# A minibinder against a bacterial DUF3368 domain

An arginine stands at the start of a helix on this target, a bacterial DUF3368 domain-containing protein, with its charge beside a patch of leucines and alanine. More arginines and a pair of acidic residues border the patch. The binder is a helical protein of 72 residues. All complexes described here are computer models, and the binding outcomes are predicted from them rather than measured.

Target sequence: MVVVFDSSPWIFLSKLGLIEQAIGLFDKVFLPSSVEDEIFVRRDEAFDALRKLQTTQRIEVVSAKSSRLVNALGRRLGRGESEAIVIALEKDADVVVLDDHTARSEAMRLGLQVKGTLGIIRRLKELGEFEGDLRELYGRLREIGFRVKEKLFWQIFSE

Starting binder: QEEEEDEDEDDKFLRQIAVLYRLRREYKKAVKKAKSEKEREELREYYKKRFEKLIEEFGEEVLEAIVDLLFQ

Predicted starting complex, target first:
Amino acid sequence: MVVVFDSSPWIFLSKLGLIEQAIGLFDKVFLPSSVEDEIFVRRDEAFDALRKLQTTQRIEVVSAKSSRLVNALGRRLGRGESEAIVIALEKDADVVVLDDHTARSEAMRLGLQVKGTLGIIRRLKELGEFEGDLRELYGRLREIGFRVKEKLFWQIFSE
Amino acid sequence: QEEEEDEDEDDKFLRQIAVLYRLRREYKKAVKKAKSEKEREELREYYKKRFEKLIEEFGEEVLEAIVDLLFQ
Repeated sequence: MVVVFDSSPWIFLSKLGLIEQAIGLFDKVFLPSSVEDEIFVRRDEAFDALRKLQTTQRIEVVSAKSSRLVNALGRRLGRGESEAIVIALEKDADVVVLDDHTARSEAMRLGLQVKGTLGIIRRLKELGEFEGDLRELYGRLREIGFRVKEKLFWQIFSE
Repeated sequence: QEEEEDEDEDDKFLRQIAVLYRLRREYKKAVKKAKSEKEREELREYYKKRFEKLIEEFGEEVLEAIVDLLFQ
């Protein structure tokens, strides 16, 4: 399975200590170069994780080739999100991981399969790779700045 | 007006790309289900005609973008 990550899911999964397990769900991980740049200025868990994991052959940092597509999406989306979507199209990725509502909607309109940070964690839980308490997870998400309505959080994990 | 016109052209472009990308995925799914080389050849000709018709309608700018997406 081939995936493209935006900065938000990379950052939050790193802060939760789940990024290694998350990339383990996939055979190949693409990261936009703009997202790499964004992560490198943070000097936190996301930066440390990227430095460590970038030495594997599983992760590849790439740039989008179609500037026309990036520019067209950029009117509504951030640079990282636009590049992630375009790279997903160019690489025929199975999944693109995006948290922003507008970015997810645009990706779905283009025919891409989309997951968010919480969707990745739910998959890890289904596979036994995440066994943490969900109430503690919700508290941790708030603490690290991941915004999600509590009702939506419980709906995602009630299945 | 100039800003509004640019957005309309970008929206049109993205819709056209979405149509062609969805058609490509439909083709890949159909070929995966095919049980014979004759059936795969029939699918190739069917989808080739559909792609050509849409690209003729959409124009060369869209063709250039989709060629990059299709040939990886």

The binder's first helix lies across the patch, and its third helix runs alongside. Each step makes one or more substitutions in the template, meaning the best design so far, and is judged against it.

## The first helix and the chain ends

A18W is predicted to weaken binding. The binder's A18 rests against target L110. Tryptophan keeps that contact, reaches target R109 and hydrogen-bonds to its backbone, while binder R22 loses its own bond to that backbone. The added contacts bring no benefit, perhaps because the indole is too bulky for this spot.

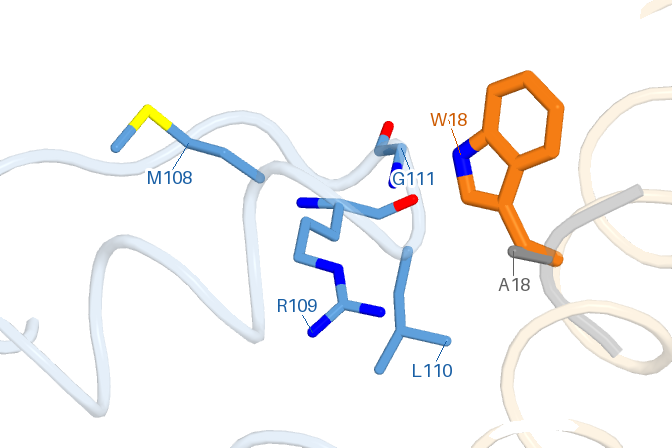
A18W near target R109 and L110, with the old side chain in gray, the new one in orange and target residues in blue. These views use one predicted model apiece and draw its polar contacts as dashes; the description keeps to bonds found in a majority of the models.

With E7M/R15V, the modelled interaction stays about the same. Binder E7 only grazes target R75, and neither R15 nor the replacements make a lasting contact. Binder R22 again lets go of the target's R109 backbone, so that bond seems dispensable.

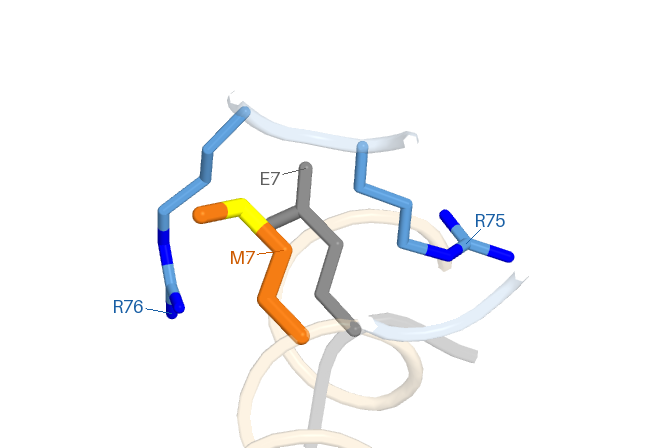
E7M with target R75 and R76.

Q72R brings no appreciable predicted change. The binder's terminal glutamine lies against target E90. An arginine could in principle pair with that acid, but it settles into no consistent contact, plausibly because the chain end is mobile.

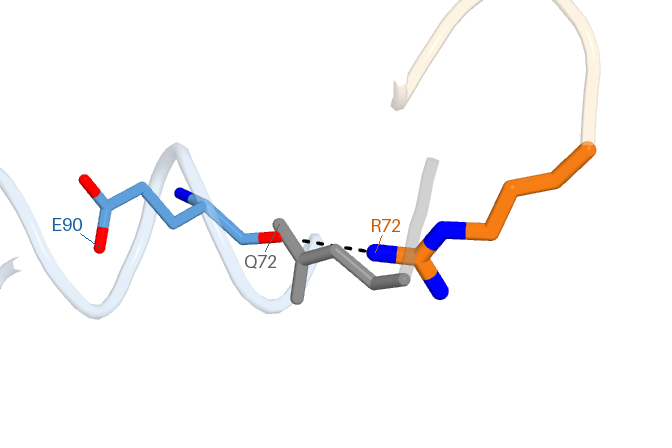
Q72R near target E90, with the old binder laid onto the new pose.

R22L also leaves predicted binding about level. The binder gives up its hydrogen bond to the backbone of target R109, and the leucine leans on target G111 instead. This position appears to accept either kind of contact.

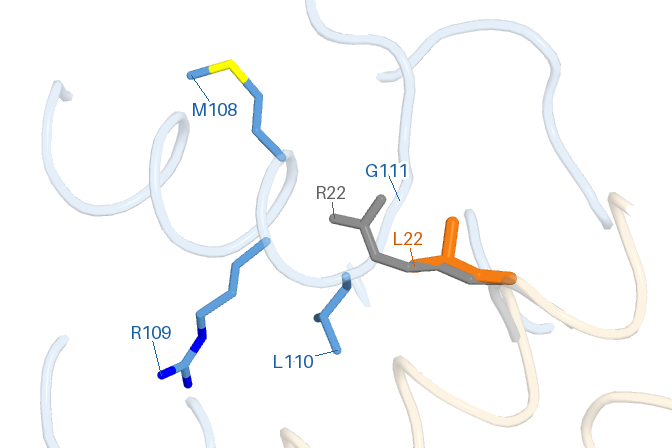
R22L beside target R109, L110 and G111.

E9D makes little difference to the modelled interaction. Either acid at this binder position only brushes target R68. A salt bridge appears between binder D8 and target R75, but it adds no evident advantage, as is common for exposed ion pairs competing with water. The starting design remains the template.

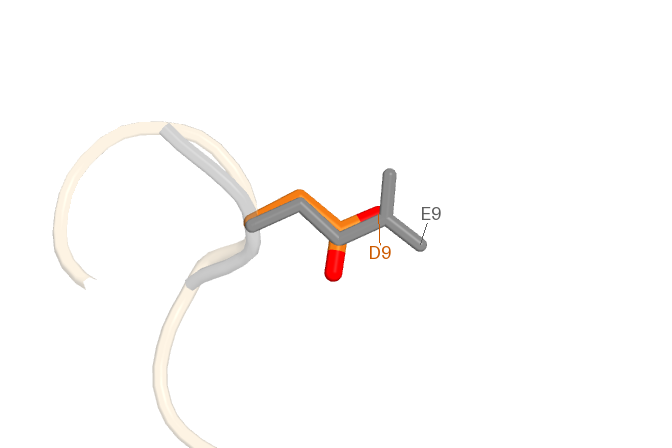
E9D, with no target residue close enough to be drawn.

## Around the hydrophobic patch

R25K/D68H gives a predicted gain, and both substitutions enter the template. Binder R25 scarcely reaches target G111, whereas lysine hydrogen-bonds to its backbone. At binder position 68, neither aspartate nor histidine holds a regular contact in these models. The new bond may help, as may removing a negative charge, but the step cannot separate their effects.

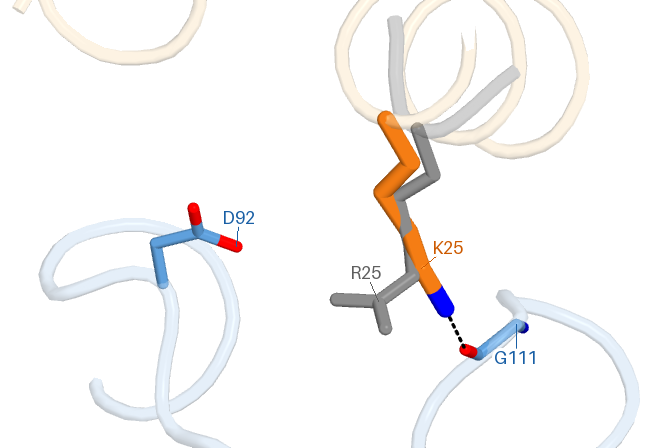
R25K with target D92 and G111.

For F13L/E61D, predicted binding is essentially unchanged. Binder F13 covers target R68, L69 and A72, and the smaller leucine keeps R68 and L69 but no longer reaches A72. Binder E61 forms a salt bridge with target R68, which the shorter aspartate does not maintain here. The pair is not kept.

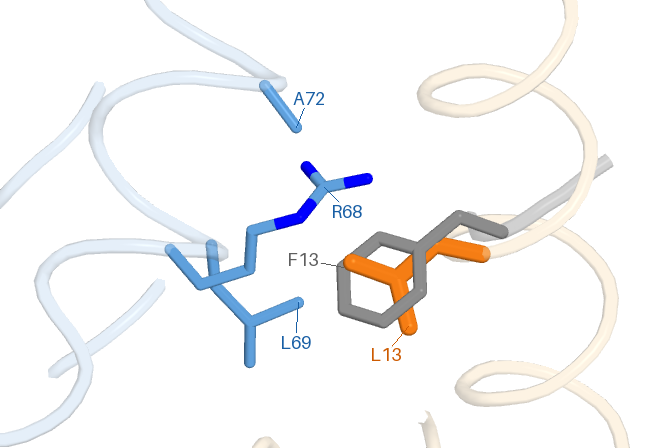
F13L against target R68, L69 and A72.

F13L alone is likewise neutral in the prediction. Again the leucine meets target R68 and L69 and misses A72. Hydrophobic cover seems sufficient here without an aromatic ring, though the template retains F13.

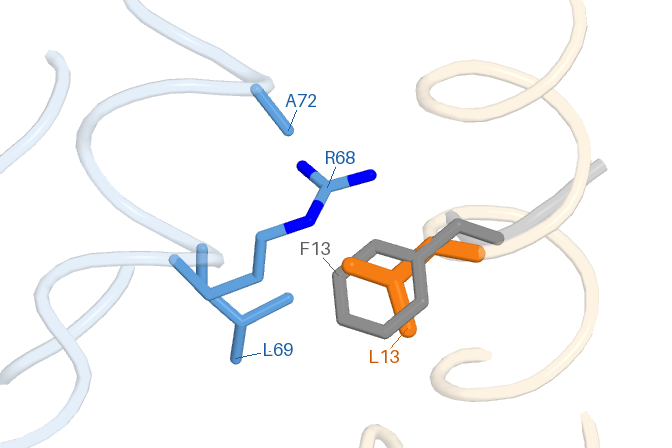
F13L as a single substitution, with target R68, L69 and A72.

Under A18V, the modelled interaction gets weaker. Valine touches target L110 just as alanine does, but binder Y21 loses contact with target L112, and a regained contact between binder Q72 and target E90 does not make up the difference. Together with the tryptophan result, this suggests that position 18 has little room to spare.

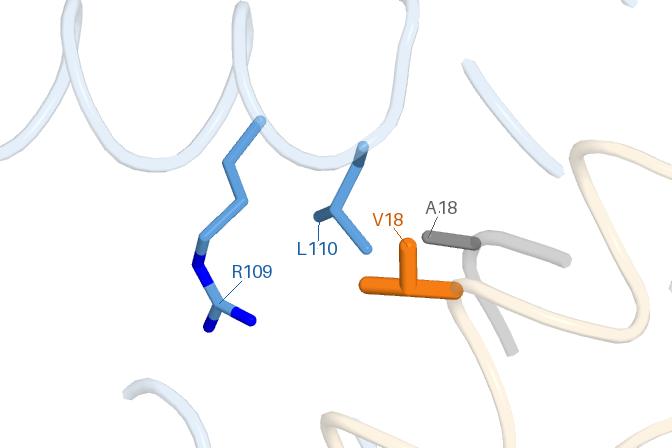
A18V next to target R109 and L110.

Y21F produces a predicted loss. The binder's tyrosine nestles against target L89, G111 and L112 and hydrogen-bonds to D92. Phenylalanine, which lacks only the hydroxyl, retains just L89. The hydroxyl probably does double duty, bonding to the carboxylate and holding the ring against the neighboring loop.

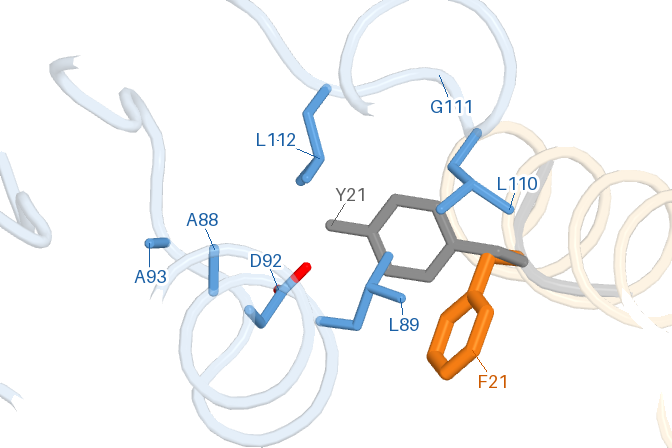
Y21F among target L89, D92, G111 and L112.

## The third helix

L69I in the binder is predicted to strengthen binding and is carried forward. The leucine contacts target L89, and isoleucine adds E90. Nearby, binder H68 now lies against target S66 and E90, and binder Q72 also meets E90. The branched side chain may seat the end of this helix more closely against the target.

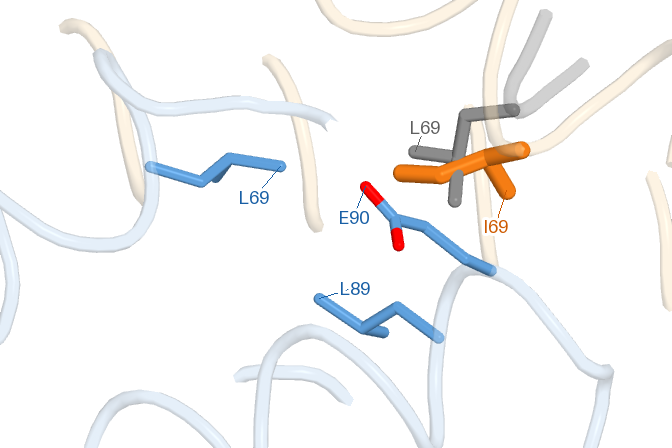
Binder L69I with target L69, L89 and E90.

With E61D, the modelled interaction gets stronger, and the substitution joins the template. Aspartate keeps the salt bridge to target R68 but loses the glutamate's additional packing against it. Binder E64 now sits against target S66 and hydrogen-bonds to it and to the S67 backbone, while binder I69 slips off target E90.

The shorter acid may draw this part of the helix inward. The same substitution made no lasting contact and gave no benefit alongside F13L, before I69 was present, so its value probably depends on its surroundings.

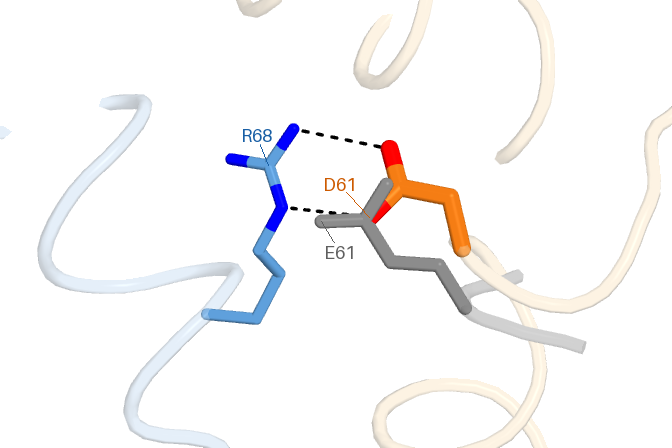
E61D facing target R68.

## Across the central face

Y21F, made on the updated template, gives a large predicted loss. The hydrogen bond to target D92 and the contact with L112 disappear, again leaving only L89. Elsewhere, binder L14 leaves target L110 and binder E64 leaves target S66, although I69 returns to target E90. The reach of these changes suggests that the tyrosine helps position the whole binder.

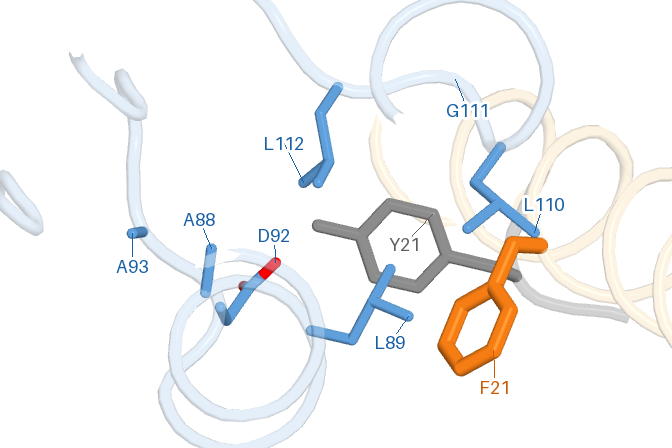
Y21F in the updated template, with target L89, D92 and L112.

L14I is predicted to weaken binding. Both side chains contact target A72, L73 and L110, so the local partners do not explain the result. Binder F13 loses target A72 and binder E64 loses target S66, while I69 regains target E90. Branching closer to the backbone may fit the patch less well and shift the helix.

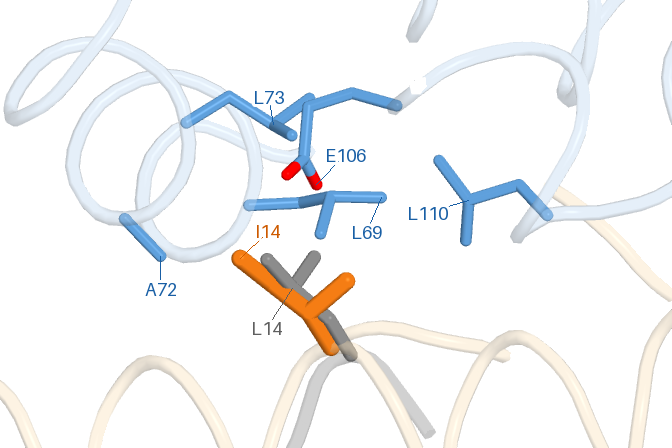
L14I over target A72, L73 and L110.

After A65T, the modelled interaction is weaker. Alanine and threonine at this binder position both touch target L69, but the contacts of binder F13 with target A72 and of binder E64 with target S66 again vanish. A larger, partly polar side chain may prevent close approach to the leucine.

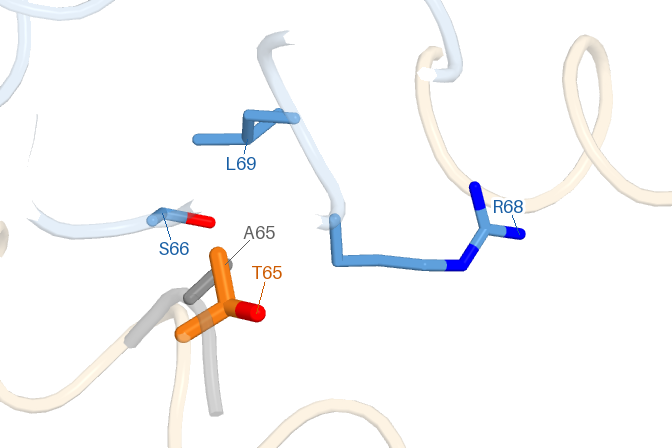
A65T beside target S66, R68 and L69.

D10W is predicted to weaken binding sharply. The binder's aspartate forms salt bridges with target R68 and R75 and lies against A72 and R75. Tryptophan gives up the bridges and contacts target A72, L73 and R76. Binder F13 loses target R68, L14 loses target A72, and R22 loses its bond to the target's R109 backbone.

New salt bridges from binder D11 to target R109 and from binder E64 to target R68 do not compensate, nor does a backbone hydrogen bond from binder A65 to target S66. A compact acid between the arginines appears to suit this site far better than a bulky ring.

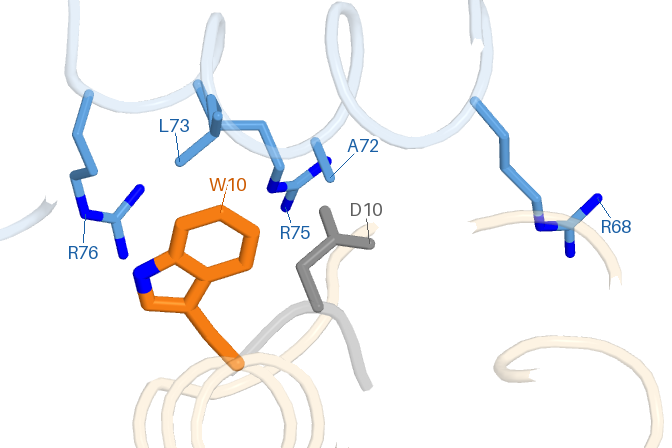
D10W among target R68, A72, L73, R75 and R76.

## The whole interface

The best design carries R25K/E61D/D68H/L69I. It shows a large predicted gain over the start, and its interface is modelled with confidence.

Final binder: QEEEEDEDEDDKFLRQIAVLYRLRKEYKKAVKKAKSEKEREELREYYKKRFEKLIEEFGEDVLEAIVHILFQ

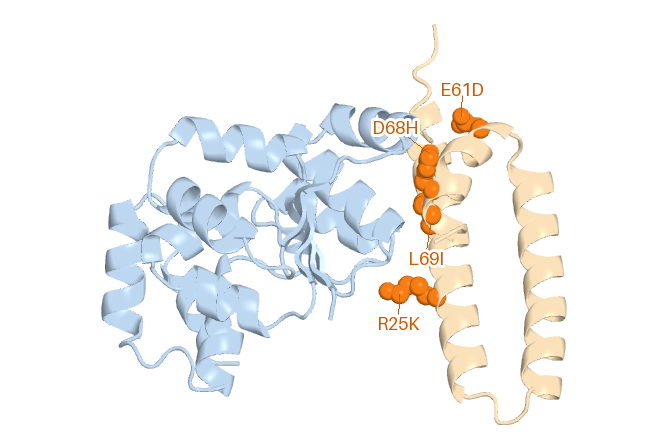
The final complex, with the target in pale blue, the binder in pale orange and the side chains that differ from the start as orange spheres.

The predictions favor a hydrophobic center flanked by well-placed polar groups. On one side, binder D10 bridges target R68 and R75. On the other, binder Y21 offers its ring to target L89 and L112 and its hydroxyl to D92. Between them, the models prefer leucine at binder position 14, accept phenylalanine or leucine at 13, and favor alanine at 18 and 65, opposite target L110 and L69.

On the third helix, they favor I69 against target L89 and, in that setting, D61 against target R68, with E64 reaching target S66 and S67. K25 and H68 are supported only as a pair, and K25 has no steady contact in the final model. Binder D11 pairs with target R76, R24 and K28 pair with target D92, and I17 touches target L69, but these positions remain untested.

The substitutions tried at binder positions 7, 9, 15, 22 and 72 offer no clear predicted benefit. The predictions argue against enlarging either alanine, moving the branch at position 14, and above all removing the Y21 hydroxyl or trading the D10 charge for bulk.